User: Which surface of the target, a Nudix hydrolase domain-containing protein, does the binder cover?

Target: MFTGRRSPGETCTTPSRPTKSGGVDMADEAHLNPAVTVDAIALRKGVAGTEALLIRRGEQPWKGRLAFPGGFVDRGEDPEHAVLRELTEETGVTGFKPTLFAVHGDPRRDPRQHIVAIFYKVSVNPDAVPFAGDDAMHAKWVSIDGLHAEQMAGDHIRIIERLRE

Starting binder: MSEEQRRKQKLEGMKNLFDVAKEYLGLSEEEFVEKLKEDGEEEGNPEIARFYLEVVKGGREPTEEQLRELERFRKFMRRMIRRRR

A model of the two together, with the target as the first chain:
Amino acid sequence: MFTGRRSPGETCTTPSRPTKSGGVDMADEAHLNPAVTVDAIALRKGVAGTEALLIRRGEQPWKGRLAFPGGFVDRGEDPEHAVLRELTEETGVTGFKPTLFAVHGDPRRDPRQHIVAIFYKVSVNPDAVPFAGDDAMHAKWVSIDGLHAEQMAGDHIRIIERLRE
Amino acid sequence: MSEEQRRKQKLEGMKNLFDVAKEYLGLSEEEFVEKLKEDGEEEGNPEIARFYLEVVKGGREPTEEQLRELERFRKFMRRMIRRRR
């Protein structure tokens, strides 16, 4: 299994090995590289304008806020494959033909850790109906007009603003 | 959209999720069914393998009980994928 650990809200098997002098080897330096995430920008034309397929975050950070569907790229996994996998995992919607839209790489953008996020535009069936429900992980089509930073997780509002330009 | 159309689209989403899970886990059809049975028994959701075989692969209409369980099946599938990590 190649996968790294999930976000800070998950149980981490913290090694009891301190980063004392002489305790860090070259394998630990490779372990210190930033994590990479992918996020899917799936759009459609709605009655009142362009809509984006968004999820509501169920865990901190930004619990209760909207975000593009996404997650960590597994070790050994192509980011384009990861974004399609995460889209279906979180929404049930199949995506196609991911194309690079943006990279957000500020080391402090995510309070959990240094995460570089790659945003892909992803083609989807505009009639697709994502998973629905009252749980914190449901997905829905949301008009991008009028979305404010306080409704969005982290820096995802910057993507919305660019889509509206 | 009618309630029937919404129901069919929810089932399509479930089929997609099973496909992604099987591919992600790198399992043959037979191995995937066995994993659904094993994990389903461990988590108290023994019906998930039957749902997969009868509805997802077999094309049968879901029972009313299976329809009531769709959200539980969805959460089970997402946990199964996440435990790989």
């Amino acid at each position: 299994m190649f996968t790294g650990r999930r976000s800070p809200g998950e149980t981490c098997t913290t090694p009891s090995r301190p980063t004392k002098s002489g305790g860090v080897d070259m394998a630990d330096e490779a372990h210190l590289n930033p994590a990479v995430t992918v996020d899917a920008i799936a759009l459609r034309k709605g009655v009142a304008g362009t809509e984006a397929l968004l999820i509501r975050r169920g865990e901190q950070p930004w619990k209760g806020r909207l975000a593009f569907p996404g997650g960590f790229v597994d070790r050994g996994e192509d980011p384009e494959h990861a974004v399609l996998r995460e889209l279906t995992e979180e929404t049930g919607v199949t995506g196609f033909k991911p194309t690079l839209f943006a990279v957000h790489g500020d080391p402090r953008r995510d309070p959990r850790q240094h995460i570089v996020a790659i945003f892909y535009k992803v083609s989807v069936n505009p009639d697709a109906v994502p998973f629905a429900g009252d749980d914190a992980m449901h997905a829905k089509w949301v008009s991008i007009d009028g979305l404010h930073a306080e409704q969005m997780a982290g820096d995802h509002i910057r993507i919305i603003e660019r889509l509206r330009e | 959209m009618s309630e029937e159309q919404r129901r069919k689209q929810k089932l399509e989403g479930m089929k997609n999720l099973f496909d992604v899970a099987k591919e992600y886990l790198g399992l043959s059809e037979e191995e995937f069914v066995e994993k659904l049975k094993e994990d389903g028994e461990e988590e108290g959701n023994p019906e998930i393998a039957r749902f997969y075989l009868e509805v997802v692969k077999g094309g049968r209409e879901p029972t009313e009980e299976q329809l009531r369980e769709l959200e539980r099946f969805r959460k089970f599938m997402r946990r199964m994928i996440r435990r790989r990590r």

Advisor: It covers a helix bearing the target's Arg85, Thr88 and Glu89, and nearby loops that include Asp74, Val129 and Phe131. The binder meets this surface mainly with its first and fourth helices. All structures and outcomes here are computational predictions, with nothing measured.

User: In the binder's fourth helix, Arg78 rests against the target's Met137. What does R78Q do?

Advisor: The mutant ranks better and becomes the best design so far. Gln78 hydrogen-bonds to the backbone of the target's Glu89, while the binder's Arg82 and Arg85 gain salt bridges to that glutamate, and the latter also to the target's Glu86. The shorter, neutral side chain may let the helix settle more favorably.

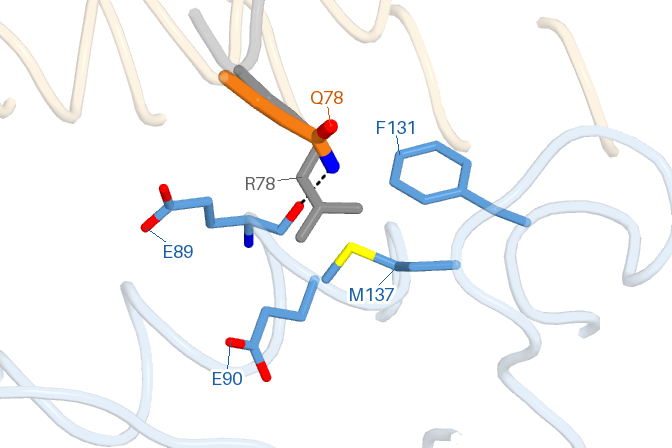
R78Q is shown near the target's Glu89 and Met137, with the old side chain gray, the new one orange and target residues blue. Dashes in these pictures mark polar contacts in a single prediction; a bond that most other predictions lack is treated as absent in the text.

User: What about G13N with E71D? The binder's Gly13, in the first helix, grazes the target's Gly92 and Phe131, and its Glu71, in the fourth, hardly reaches the target's Asp135.

Advisor: Predicted binding is improved, and both mutations are carried forward. Asn13 lies against the target's Gly92 and Phe131 and hydrogen-bonds to the backbone of Val129, while Asp71 only brushes the target's Ala132. Filling the space beside the glycine is a plausible reason, though neither mutation is tested alone.

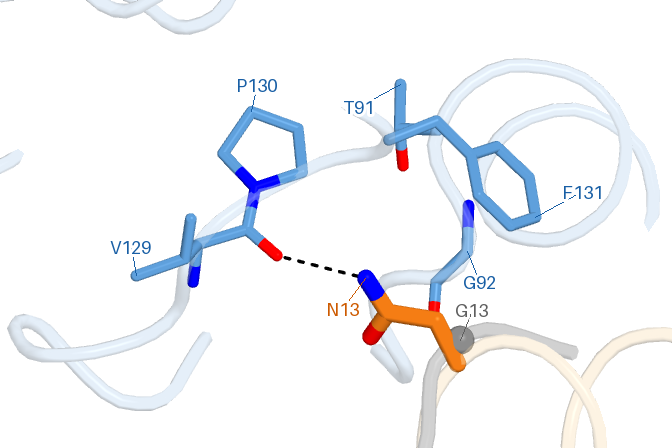
G13N is shown with the target's Gly92, Val129 and Phe131.

User: The binder's Arg74 leans on the target's Phe131 and forms a salt bridge with Asp135, which the binder's Lys75 also contacts. How do R74M and K75R fare together?

Advisor: Predicted affinity falls sharply. Met74 keeps the ring contact but cannot form the salt bridge, and Arg75 scarcely meets the target's Asp135. A weaker hold on this acidic loop may be the cost.

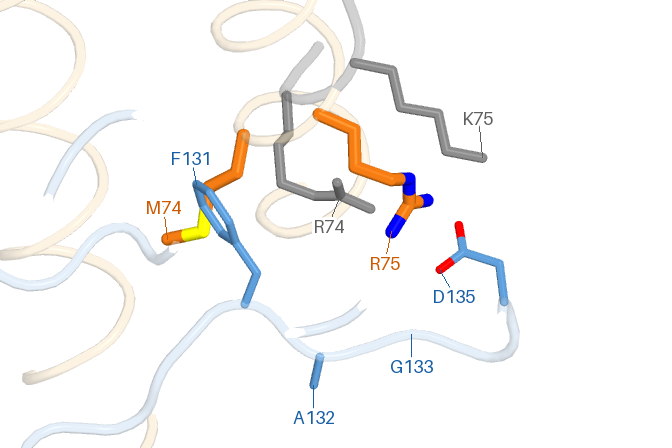
R74M and K75R appear beside the target's Phe131 and Asp135.

User: In the first helix, the binder's Gln9 touches the target's Val129, and its Val20 sits on the target's Arg85 and Thr88. What happens with Q9R and V20I?

Advisor: This mutant ranks far worse. No reliable binding arrangement emerges, so there are no new contacts to interpret. Both side chains grow, and crowding is one possibility.

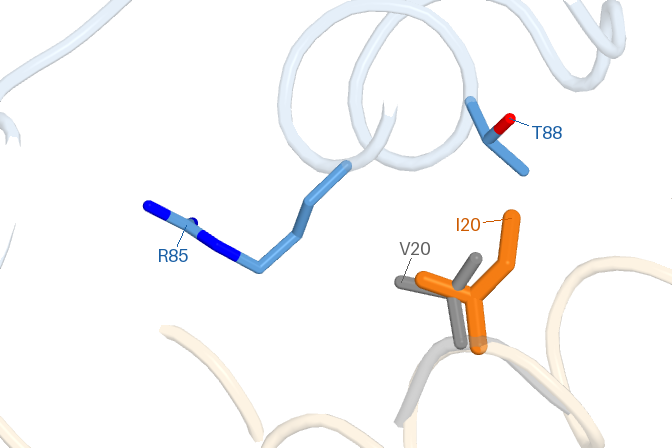
V20I, overlaid on the earlier design's pose, is shown with the target's Arg85 and Thr88.

User: And Y24F with I81V? The binder's Tyr24, in the first helix, lies against the target's Asp74 and Arg85 and hydrogen-bonds to the aspartate. Its Ile81, in the fourth, rests on the target's Glu89.

Advisor: The predicted effect is strongly negative. Both replacements touch the same neighbors, but Phe24 lacks the hydroxyl for the hydrogen bond, and Val81 offers one carbon less for packing. Either loss could matter.

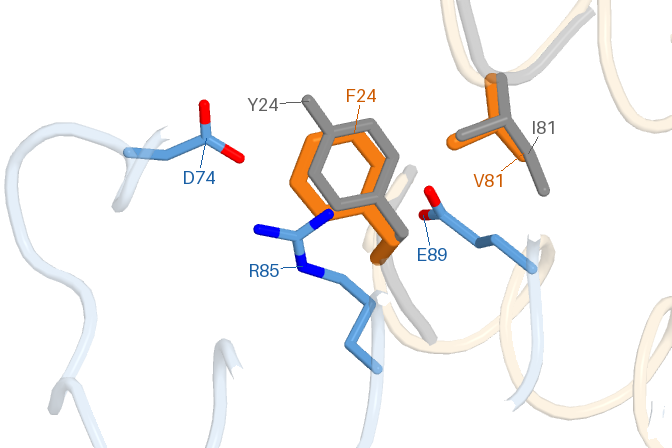
Y24F and I81V are drawn with the target's Asp74, Arg85 and Glu89.

User: Suppose Q9D and Y24E put acids where the binder's Gln9 meets the target's Val129 and its Tyr24 bonds to the target's Asp74?

Advisor: The pair is predicted to be deleterious. Asp9 still touches the target's Val129. Glu24 contacts the target's Arg85 and hydrogen-bonds to His81, but loses the bond to Asp74 and sits near the negative Glu77. Repulsion may outweigh the new bond, although Q9D could contribute too.

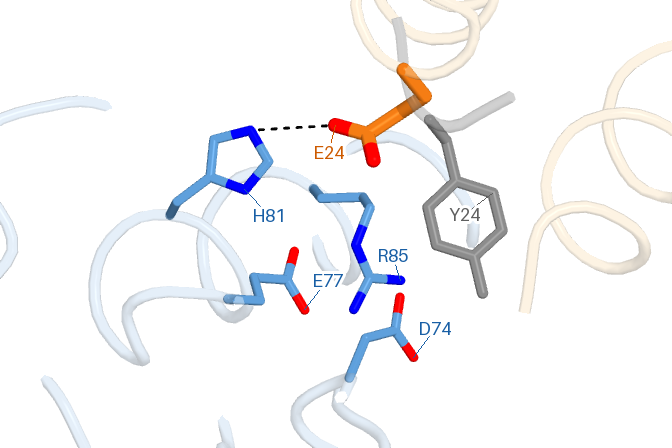
Y24E is shown among the target's Asp74, Glu77, His81 and Arg85.

User: The binder's Leu17, in the first helix, nestles against the target's Glu89 and Phe131. What if L17M accompanies Y24F, which removes the hydroxyl that bonds to the target's Asp74?

Advisor: Predicted binding is greatly reduced, and the model cannot place the binder with confidence. Both mutants containing Y24F fare badly, which suggests the hydroxyl is useful, but each carries a second mutation. Here a flexible methionine might also fit less snugly than leucine.

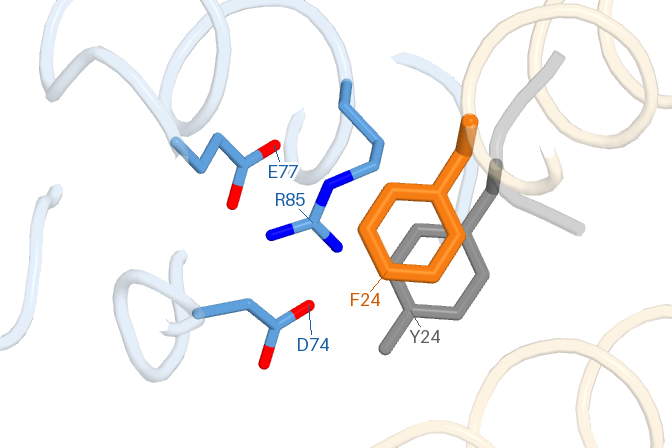
Y24F appears with the target's Asp74, Glu77 and Arg85.

User: How about N13D and Y24W? The binder's Asn13 bonds to the backbone of the target's Val129, and its Tyr24 to the target's Asp74.

Advisor: Together they rank far worse, with no trustworthy model of the complex. Aspartate cannot donate a hydrogen bond as asparagine does, and tryptophan is bulkier than tyrosine and has no hydroxyl. Either change might disrupt the fit.

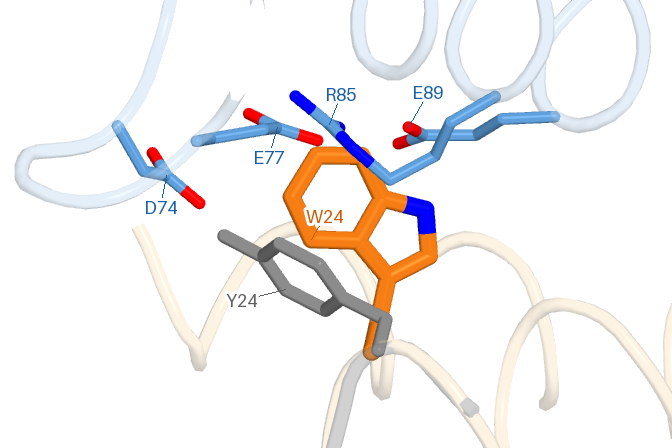
Y24W is superimposed on the earlier design's pose, near the target's Asp74, Glu77, Arg85 and Glu89.

User: The binder's Lys75 contacts the target's Asp135, and its Ile81 the target's Glu89. What comes of K75M with I81A?

Advisor: Predicted affinity drops steeply, and the binder's placement becomes uncertain. The mutant gives up both a positive charge beside an acidic loop and most of a packing side chain, so the cause may lie at either end of this stretch.

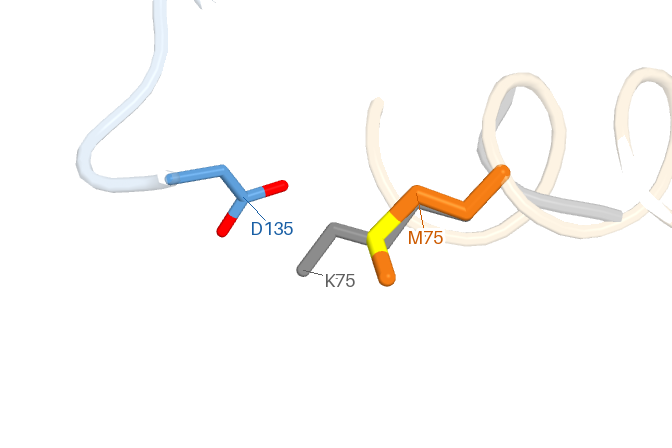
K75M, placed on the earlier design's pose, is shown beside the target's Asp135.

User: What about Y24E with R74Q? The binder's Tyr24 bonds to the target's Asp74, while the binder's Arg74 contacts the target's Phe131 and Asp135.

Advisor: The combination is predicted to be strongly deleterious. Glu24 forms a salt bridge with the target's Arg85 but lies close to two acids, Asp74 and Glu77. Gln74 keeps the contact with the target's Phe131 and loses the salt bridge to Asp135. Both mutations make the binder more negative, which probably suits this acidic surface poorly.

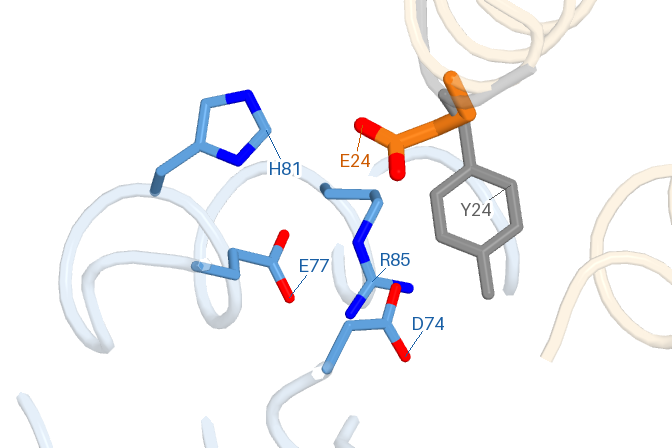
Y24E is drawn with the target's Asp74, Glu77, His81 and Arg85.

User: The binder's Gln78 hydrogen-bonds to the backbone of the target's Glu89. What does Q78E do on its own?

Advisor: It ranks far worse, and no dependable pose is found. Glutamate is nearly the same shape as glutamine, but it cannot donate a hydrogen bond to a backbone carbonyl, and it brings negative charge toward the target's Glu89 and Glu90. That chemistry is the likely problem.

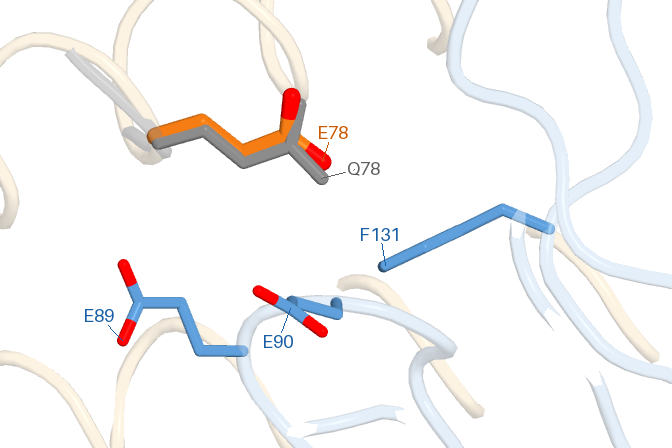
Q78E is overlaid on the earlier design's pose beside the target's Glu89, Glu90 and Phe131.

User: And Y24R alone, replacing the binder tyrosine that bonds to the target's Asp74 and lies against its Arg85?

Advisor: Predicted affinity rises, making this the best design so far. Arg24 forms salt bridges with the target's Asp74 and Glu89 and still lies against Arg85, despite their like charges. The binder's Lys75 also gains a salt bridge to the target's Asp134. Reaching two acids apparently outweighs the repulsion. Of the residues tried here, only tyrosine and arginine are seen bonding to the target's Asp74.

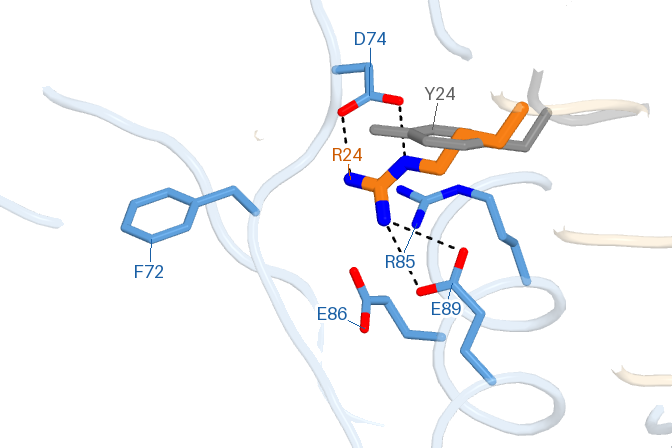
Y24R is shown with the target's Asp74, Arg85, Glu86 and Glu89.

User: With Arg24 in place, what does I81E do to the binder isoleucine resting on the target's Glu89?

Advisor: The predicted effect is negative and large. Glu81 still touches the target's Glu89, which likely makes two negative charges repel. The binder's Gln9 also loses a hydrogen bond it has by now formed to the backbone of the target's Val129. A new salt bridge from the binder's Arg82 to the target's Glu59 does not appear to compensate.

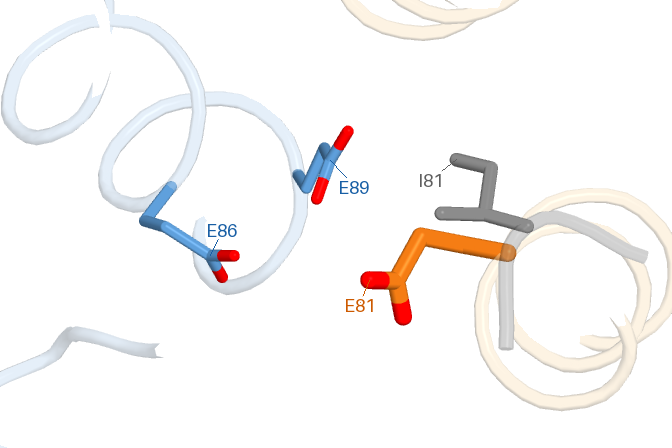
I81E appears next to the target's Glu86 and Glu89.

User: The binder's own Arg85, at the end of its chain, has no stable target contact in the best design so far. What about R85H?

Advisor: Predicted binding is essentially unchanged, and the mutation is not kept. His85 finds no lasting partner either, which may explain the tolerance. The salt bridge from the binder's Lys75 to the target's Asp134 disappears without an evident penalty.

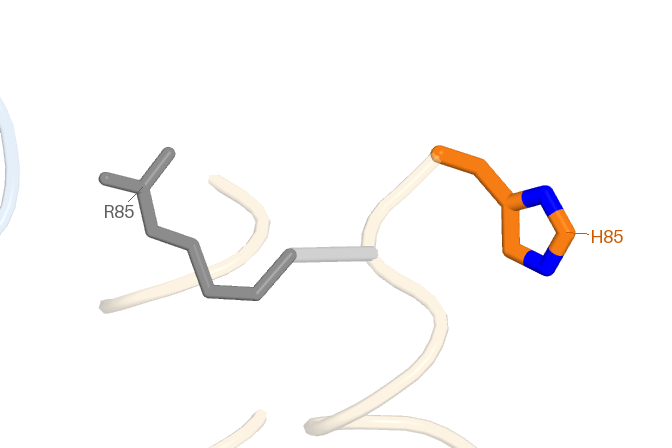
R85H is shown with the old binder laid onto the new pose and no target residue near enough to draw.

User: The binder's Asp71 only skims the target's Ala132 and Gly133. How does D71F fare?

Advisor: It ranks worse. Phe71 settles against the target's Asp135, but the binder loses the hydrogen bond from Gln9 to the target's Val129 and the salt bridge from Lys75 to the target's Asp134. The large ring may shift the binder while gaining little from a charged neighbor.

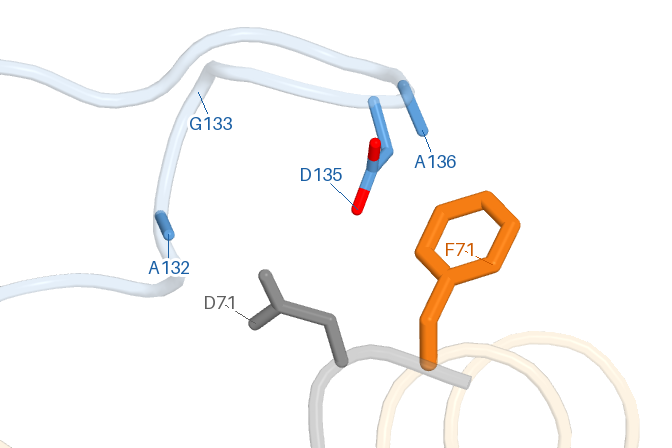
D71F is drawn beside the target's Ala132, Gly133, Asp135 and Ala136.

User: Which design comes out best overall?

Advisor: The one carrying R78Q, G13N, E71D and Y24R. It ranks far better than the start, and its interface is predicted with confidence.

Final binder: MSEEQRRKQKLENMKNLFDVAKERLGLSEEEFVEKLKEDGEEEGNPEIARFYLEVVKGGREPTEEQLRELDRFRKFMQRMIRRRR

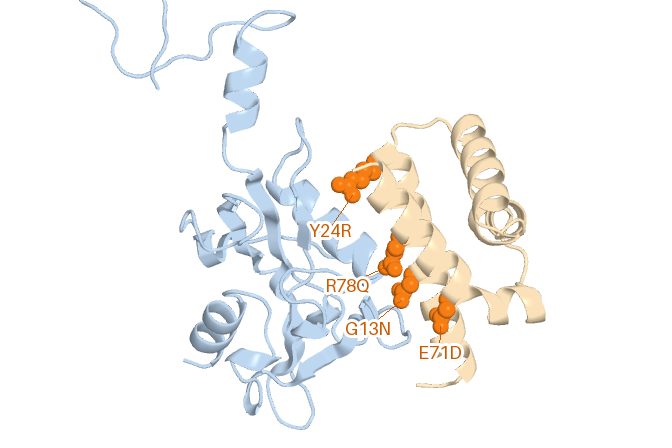
The whole final complex is shown with the target pale blue, the binder pale orange and the side chains that differ from the start as orange spheres.

User: So what does this target want from a binder?

Advisor: The predictions favor neutral amides that can reach the target's backbone: the binder's Gln9 and Asn13 bond to Val129, its Asn16 to Gly92, and its Gln78 to Glu89. They also favor arginine at binder position 24, spanning the target's Asp74 and Glu89. Single mutations support Gln78 and Arg24 most directly.

The binder's Leu17, Val20 and Ile81 supply nonpolar packing around the target's Thr88, Glu89 and Phe131, while its Arg74 and Lys75 offer long, positive side chains along the loop from Phe131 to Asp135. These look worth keeping, though most of the evidence comes from paired mutations. The binder's Arg85 seems replaceable, at least by histidine.

The predictions argue against acids at binder positions 78 and 81, probably also at 24, and against a bulky ring at 71.